A minibinder against an archaeal proteasome beta subunit

The surface covered by this binder on the archaeal proteasome subunit beta was largely helical. Alanine, isoleucine, leucine and methionine side chains formed a nonpolar strip, bordered by charged residues, with a short strand on one side and an aromatic loop on the other.

Target sequence: MADDKTLSHEQVEKYLKGTTTVGIVCKDGVVLASDSRATMGYLISDKEAQKIFQIDDKVAITTAGLVGDNQSLVRIMRAQLALARMEEKPLTIKATSTLLANILHSRRYYPFLAQLIVGGFDTEGHIFELDPVGGMSGKKVSSTGSGSPVAYGAMETAYRENMTVQDGIELVTRAIYSARERNAGTGNKIEVVTITDKGFKKLTEDQVKKTIETLKAQ

Starting binder, 94 residues: SDFLDEFGGVDKEELRALMKVIKKLIKKKDPKHNKSQFYVFDPEIPGMPELLISVLQDLIKNGEATADEAKKALRAYAILNGVDVDEEDFEKLN

Backbone model:
């Protein structure tokens, strides 16, 4: 557990309230999803908070924690990846995640209050989960935020490594929907994005609504 | 790629200089900049670009950046955020 010289576990957990994010690897890409609720204690402070950010053509991150820290990290990563493209040295998803992990680690004694999932596609789909001090782990299924235990429960028996992105959309939508039903900090809209060899795509509100209706009819 | 359109007008040396400055600021524990190590990237913070210029001046004074690097970083910042800077602003970095 954290000691007196690092950001306390309690402080990180406090700022992670009010969020559920998920990311999964599919055979033809990755799918990321989140809710849209921000809270301040018991108050819903934002019903349409953005928690998934595209940082390059085929890379996005999910965010949980302090908005200012998350926005700064997004801006830094967008600039760094643009520089890599200008230098004709585009990064793999693992290299992108490593760059972000190094930024987080450089402040390990004064951490960003951010818990992140990097999702993207280079020659295949990748998901990397990052903790606030730069711990990095490759995953096939990842979730962050206060609703993540519910999201994991919803995905555990249904996830298959070779499932399609279309199947993945249904799975992550179910995961966020389930977390929204039981975690007071998870709510409002469900945002879903896909990243494939054809690029980044954010589902429309109508597409998400239709997915939810399909899930309820099962 | 379409995603790079917002970086049009910034050359790679200018962006590299900005990123070098960012990396140094990430590590600092300077009390006068303590509240947000990244507020220099938020163009909506009151006092921009003067606050960034002050930070760049400190880096030059401490030998952590050259005047040329600081000017390139300031130019990249200004282009990316649509902020007007003039010759007087750049001369503060000499």
């Amino acid at each position: 557990m954290a000691d007196d010289k690092t950001l306390s576990h309690e402080q990180v957990e406090k700022y992670l309230k009010g969020t559920t994010t998920v990311g999964i690897v599919c055979k033809d890409g990755v799918v990321l999803a989140s809710d849209s609720r921000a809270t301040m204690g018991y108050l819903i402070s934002d019903k349409e908070a953005q928690k998934i950010f595209q940082i390059d053509d085929k890379v996005a991150i999910t965010t949980a924690g302090l908005v200012g820290d998350n926005q700064s990290l997004v801006r830094i990563m967008r600039a760094q990846l643009a520089l890599a493209r200008m230098e004709e040295k585009p990064l793999t998803i693992k290299a992108t995640s490593t760059l972000l992990a190094n930024i987080l680690h450089s402040r390990r004694y004064y951490p960003f209050l951010a818990q992140l999932i990097v999702g993207g596609f280079d020659t295949e789909g990748h998901i990397f989960e990052l903790d606030p001090v730069g711990g990095m782990s490759g995953k096939k299924v990842s979730s962050t935020g206060s609703g993540s235990p519910v999201a994991y429960g919803a995905m555990e028996t249904a996830y298959r490594e070779n499932m399609t992105v279309q199947d993945g959309i249904e799975l992550v939508t179910r995961a966020i929907y389930s977390a929204r039903e039981r975690n007071a900090g998870t709510g409002n809209k469900i945002e879903v994005v896909t990243i494939t060899d054809k690029g980044f795509k954010k589902l429309t509100e109508d597409q998400v609504k239709k997915t939810i209706e399909t899930l309820k009819a099962q | 790629s379409d995603f790079l359109d917002e970086f049009g007008g910034v050359d790679k040396e200018e962006l590299r200089a900005l990123m070098k400055v960012i990396k140094k600021l990430i590590k600092k524990k300077d009390p006068k900049h303590n509240k947000s190590q990244f507020y220099v990237f938020d163009p909506e913070i009151p006092g921009m670009p003067e606050l960034l210029i002050s930070v760049l001046q400190d880096l030059i004074k401490n030998g952590e950046a050259t005047a040329d690097e600081a000017k390139k970083a300031l130019r990249a910042y200004a282009i990316l955020n649509g902020v007007d800077v003039d010759e007087e602003d750049f001369e503060k970095l000499n």

Initially, the binder's first two helices lay against the target between Ile76 and Glu87, while its third helix reached target Ser72 and Phe112. Each variant was made from, and compared with, the best design so far, called the reference. All structures and binding effects described here, however plausible, were computed rather than measured.

The first variant combined S1N, M19I and F41W, and predicted affinity decreased sharply. In the reference, terminal Ser1 hydrogen-bonded to target Asp57, Met19 in helix 2 covered target Ala79 and Gln80, and Phe41 in helix 3 grazed target Arg75. Branched isoleucine or bulky tryptophan may have fitted poorly, but no reliable complex emerged to show this.

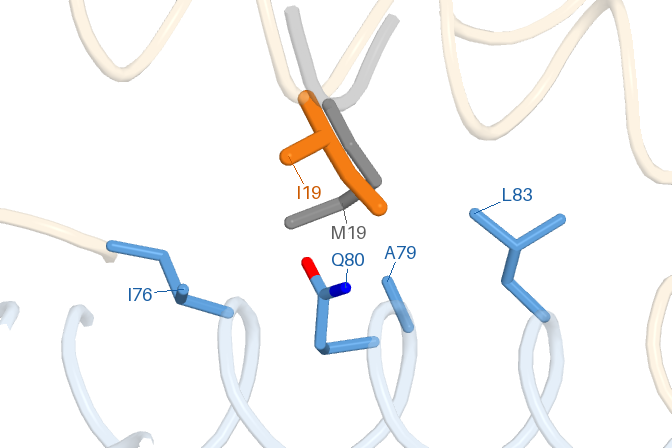
M19I overlaid on the reference pose near target Ala79 and Gln80, with the old side chain gray, the new one orange and target residues blue. Only one of the repeated predictions is pictured each time, with dashes for its possible hydrogen bonds; the description keeps to bonds found in a majority of the models.

With F3L, F7Q and K23S, computed binding went down steeply, and the binder's placement became uncertain. The two helix 1 phenylalanines had covered target Gln54 to Asp56, Arg78, Ala79 and Ala82, whereas Lys23 in helix 2 only brushed target Gln80. Loss of aromatic surface was a plausible cause.

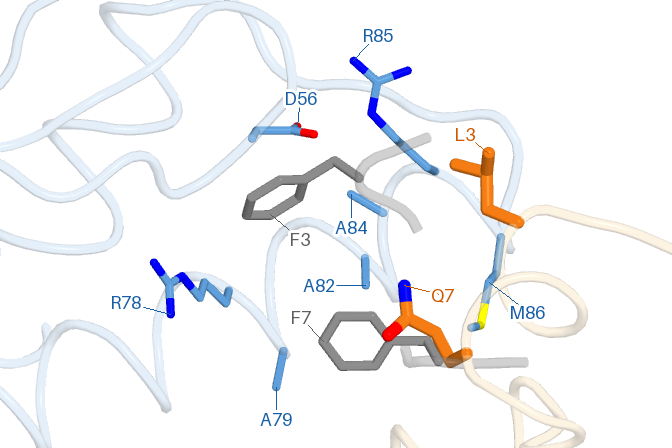
F3L and F7Q overlaid on the reference pose near target Asp56, Arg78, Ala79 and Ala82.

N81E, in helix 5, ranked far worse. Binder Asn81 had no persistent target contact, and the glutamate variant could not be placed reliably, so the contacts left this result unexplained.

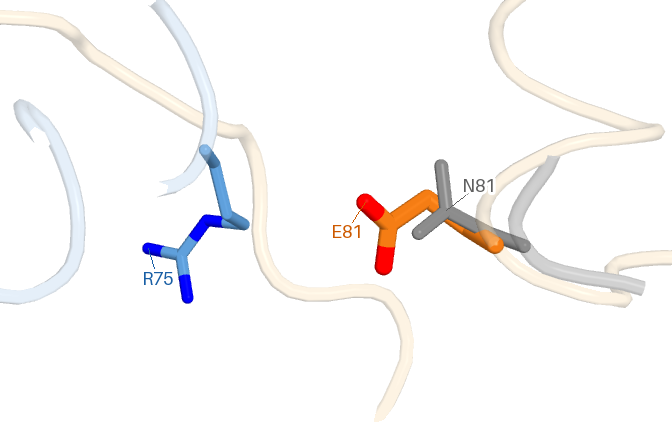
N81E overlaid on the reference pose near target Arg75.

F38Y was computed to be strongly unfavorable. Phe38, in helix 3, had rested against target Ser72, Ile76 and Phe112. Tyrosine added only a hydroxyl, yet no convincing complex remained, suggesting that this site lacked room or a partner for the polar group.

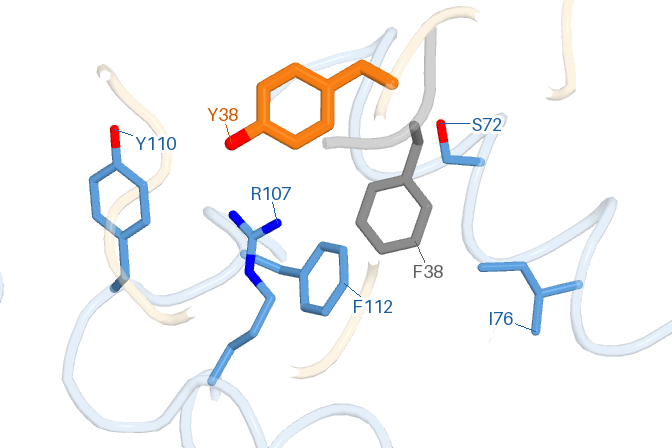
F38Y overlaid on the reference pose near target Ser72, Ile76 and Phe112.

R16Q, in helix 2, left predicted affinity about the same and was not kept. Glutamine still lay against target Leu83 and replaced the salt bridge to target Glu87 with a hydrogen bond, so the charge appeared dispensable. Binder Asn34 also lost its contacts with target Tyr110.

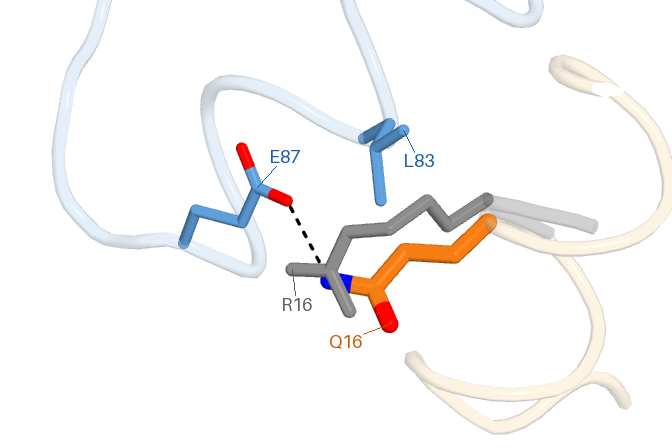
R16Q beside target Leu83 and Glu87.

I26D made the design far less likely to bind, by the model, with no well-defined pose. Ile26, in helix 2, had leaned on target Arg107. Although aspartate can pair with arginine, this position seemed to need nonpolar contact instead.

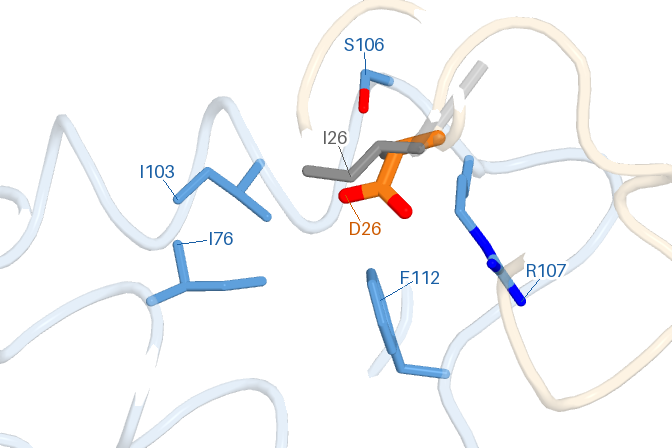
I26D overlaid on the reference pose near target Ile76, Ile103, Arg107 and Phe112.

After D42W, computed binding went down greatly. Asp42, in a binder loop, had lightly touched target Arg75. The large indole may have been hard to accommodate, though the modelled complex was too uncertain to tell.

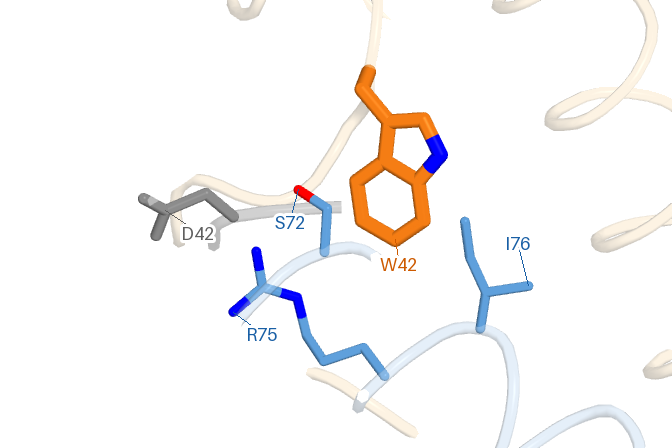
D42W overlaid on the reference pose near target Ser72, Arg75 and Ile76.

With Q37L, in helix 3, predicted affinity increased, and this variant became the reference. Gln37 had made no lasting contact, whereas Leu37 formed a backbone hydrogen bond to target Ser72. Neighboring Phe38 lost its packing against target Ser72 and Phe112. Since the new bond used the backbone, leucine may have acted by changing how the helix sat.

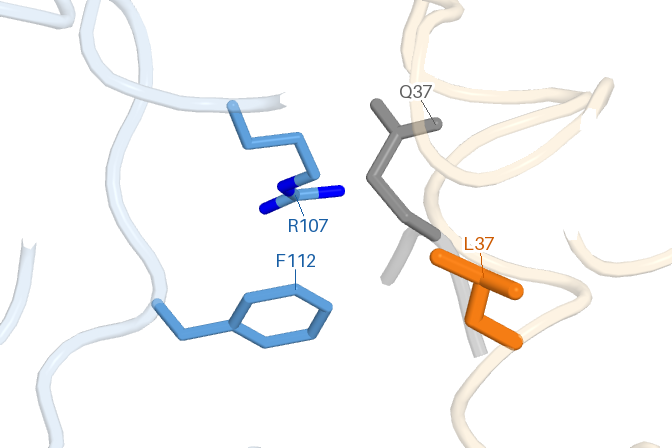
Q37L near target Arg107 and Phe112, with the old binder overlaid on the new pose.

L15F, R16G and K29E together ranked far worse and gave no dependable pose. In helix 2, Leu15 had covered target Ala82, Leu83 and Met86, and Arg16 had engaged target Leu83 and Glu87. Loop residue Lys29 had no regular partner. Crowding by phenylalanine or loosening of the helix by glycine could each have contributed.

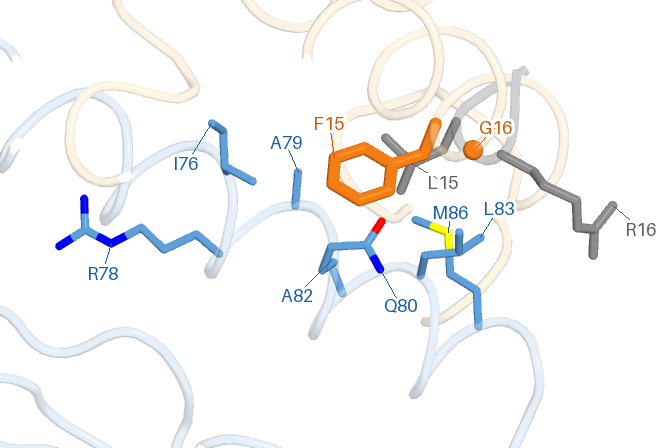
L15F and R16G overlaid on the reference pose near target Ala82, Leu83 and Met86.

D42N left computed binding essentially unchanged and was set aside. The loop aspartate had no stable contact in this reference, and asparagine merely skimmed target Gln71.

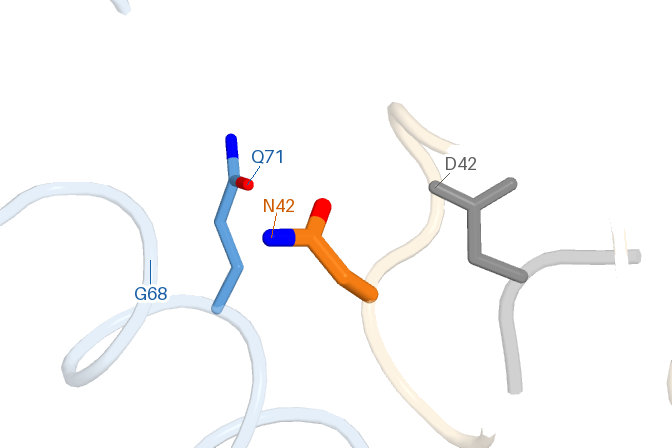
D42N near target Gly68 and Gln71, with the old binder overlaid on the new pose.

I26Y decreased predicted affinity greatly. Isoleucine's packing against target Arg107 gave way to an unresolved binding arrangement. Taken with I26D, this suggested that the site preferred a nonpolar side chain of moderate size.

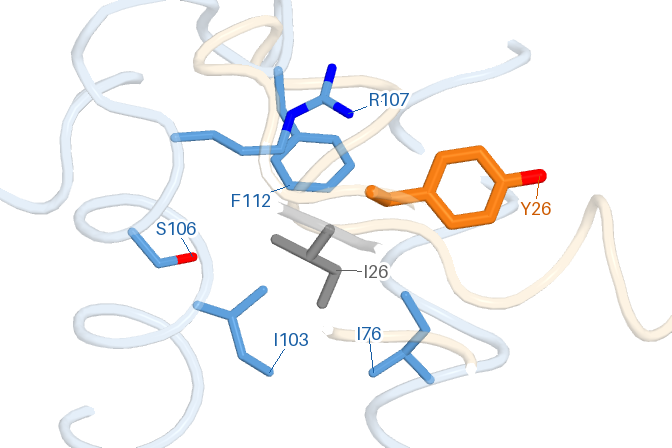
I26Y overlaid on the reference pose near target Ile76, Ile103, Arg107 and Phe112.

The combination of F3W, L4K and K35R was computed to be favorable and became the reference. In helix 1, Trp3 preserved aromatic packing against target Gln54, Ile55 and Arg78, though not Asp56. Lys4 exchanged leucine's contacts with target Ala82 and Arg85 for a salt bridge to target Asp57, which lost its hydrogen bond to binder Ser1. Loop position 35 had no consistent contact before or after. The larger ring and the charge pair were both plausible contributors, but neither was tested alone.

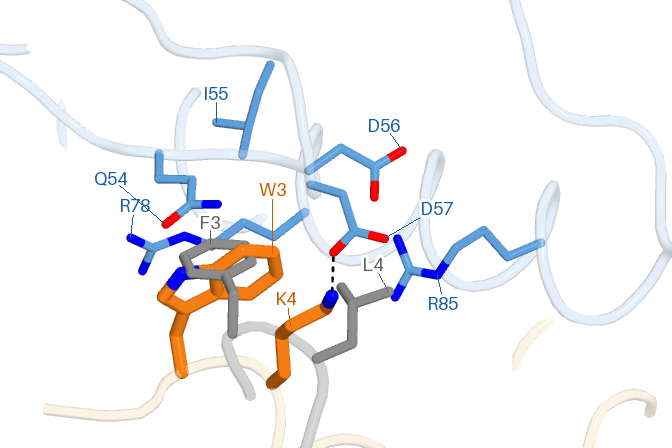
F3W and L4K near target Gln54, Ile55, Asp57 and Arg78, with the old binder overlaid on the new pose.

With K29E, D42N and M48K, all in loops, computed binding went up greatly, and all three were carried forward. Where Asp42 had grazed target Gln71 and Arg75, Asn42 hydrogen-bonded to target Gln71, Ser72 and the Gly68 backbone, as suits an amide that both donates and accepts. Glu29 gained a faint contact with target Tyr109, and position 48 remained unengaged. Binder Ile26, Phe38 and Tyr39 gained contacts with target Phe112, Arg107 and Asp69, respectively, while Leu15 left target Ala82. Because D42N alone had been neutral in an earlier reference, any benefit from it probably depended on other edits.

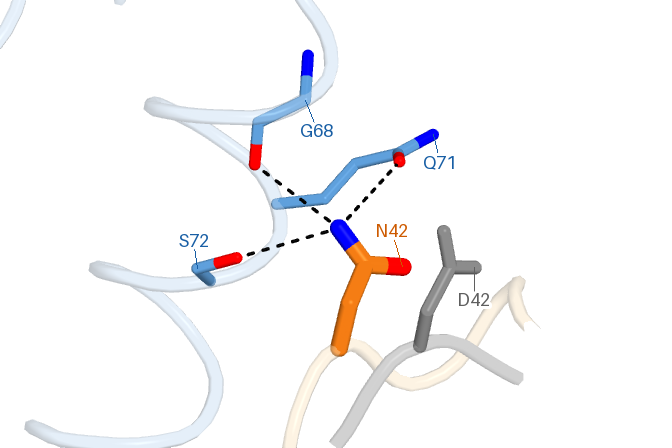
D42N beside target Gly68, Gln71 and Ser72.

V10I, in the loop after helix 1, ranked worse. Both side chains scarcely reached target Met86. Binder Leu15 regained target Ala82, but binder Leu80 lost a backbone hydrogen bond to target Arg75, hinting at an indirect shift in the fit.

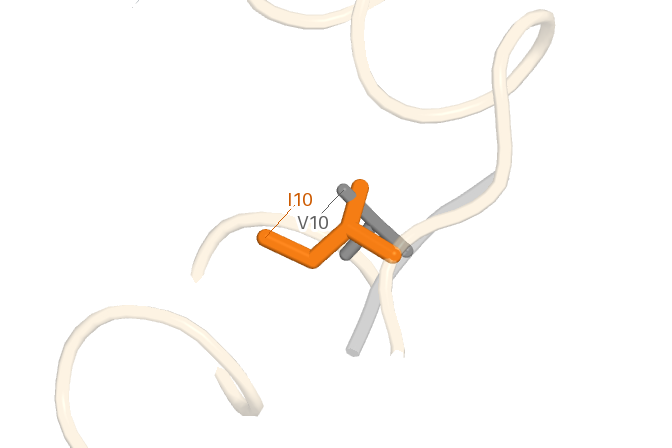
V10I, with no target residue near enough to be drawn.

E6W, K12L and K28E made binding much less likely, by the model. In helix 1, Trp6 replaced a salt bridge to target Arg75 with packing alone. Leu12 in helix 2 kept lysine's contact with target Met86, and loop position 28 lost a light touch on target Arg107. Among other shifts, binder Phe38 left target Ser72 and Phe112. The lost charge pair was one possible cause.

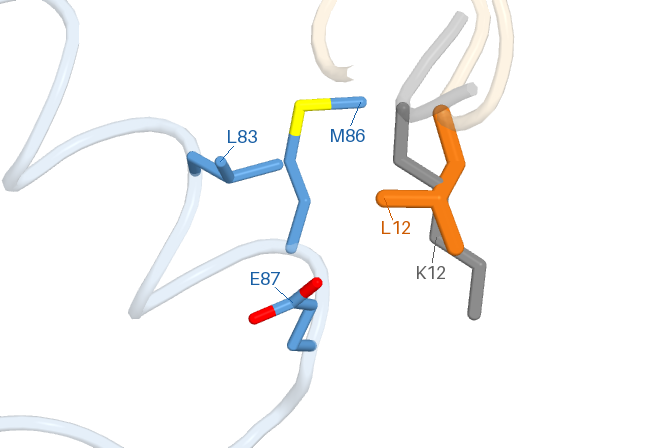
K12L beside target Leu83, Met86 and Glu87.

For L80M, in helix 5, predicted affinity decreased steeply. The backbone hydrogen bond to target Arg75 survived, but binder Ile26, Lys27 and Phe38 lost contact with target Phe112, Ser106 and Ser72, respectively. Methionine may have rearranged the binder's helices, at a cost that new contacts elsewhere did not offset.

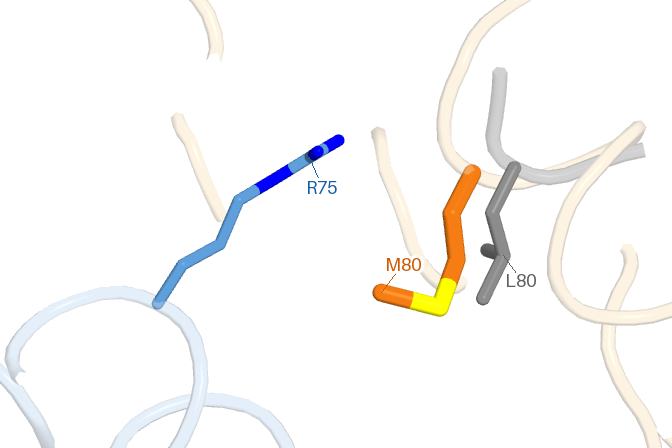
L80M beside target Arg75.

K12Q, Y39F and L80K were computed to be highly unfavorable together. Gln12 kept target Met86 and added Glu87. Tyr39, in helix 3, had covered target Gly68 and Asp69 and hydrogen-bonded to the latter, whereas phenylalanine, lacking the hydroxyl, held neither. Lys80 replaced the backbone bond to target Arg75 with a nearby like charge. Lost hydrogen bonds and repulsion could both have mattered.

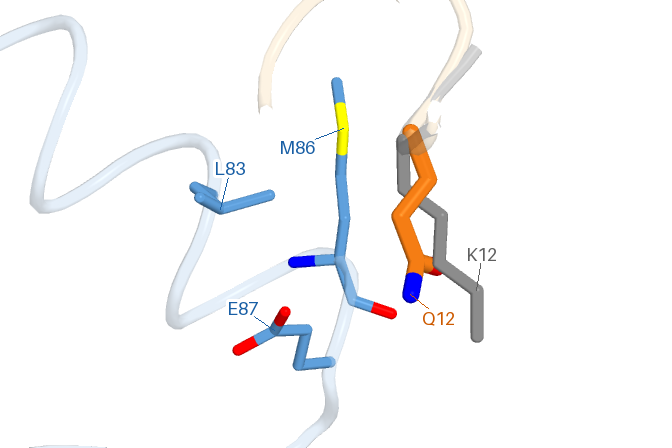
K12Q beside target Leu83, Met86 and Glu87.

The best design overall carried F3W, L4K, K29E, K35R, Q37L, D42N and M48K. It ranked far better than the start, with a confidently predicted interface.

Final sequence: SDWKDEFGGVDKEELRALMKVIKKLIKKEDPKHNRSLFYVFNPEIPGKPELLISVLQDLIKNGEATADEAKKALRAYAILNGVDVDEEDFEKLN

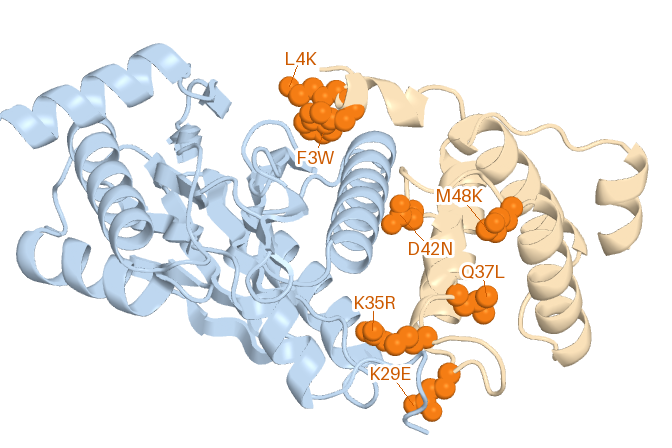
The final complex, with the target pale blue, the binder pale orange and side chains that differ from the start as orange spheres.

Against this target, the predictions favored nonpolar packing bordered by matched polar groups. The packing came from aromatic binder residues at positions 3 and 7 around target Arg78, aliphatic side chains at 15, 19, 22 and 26 from target Met86 to Ile76 and Arg107, and Phe38 beside target Phe112. Binder Lys4 and Glu6 paired with target Asp57 and Arg75, and Arg35 had come to pair with target Asp69, while position 16 accepted arginine or glutamine. Binder Tyr39 and Asn42 supplied hydrogen bonds between target Gly68 and Ser72, and binder Phe41, Leu80 and Asn81 surrounded target Arg75.

Among single edits, the predictions favored leucine at binder position 37 and disfavored aspartate or tyrosine at 26, tyrosine at 38, tryptophan at 42 and glutamate at 81. They also argued against isoleucine at 10 and methionine at 80, conservative changes to side chains that made little direct contact with the target.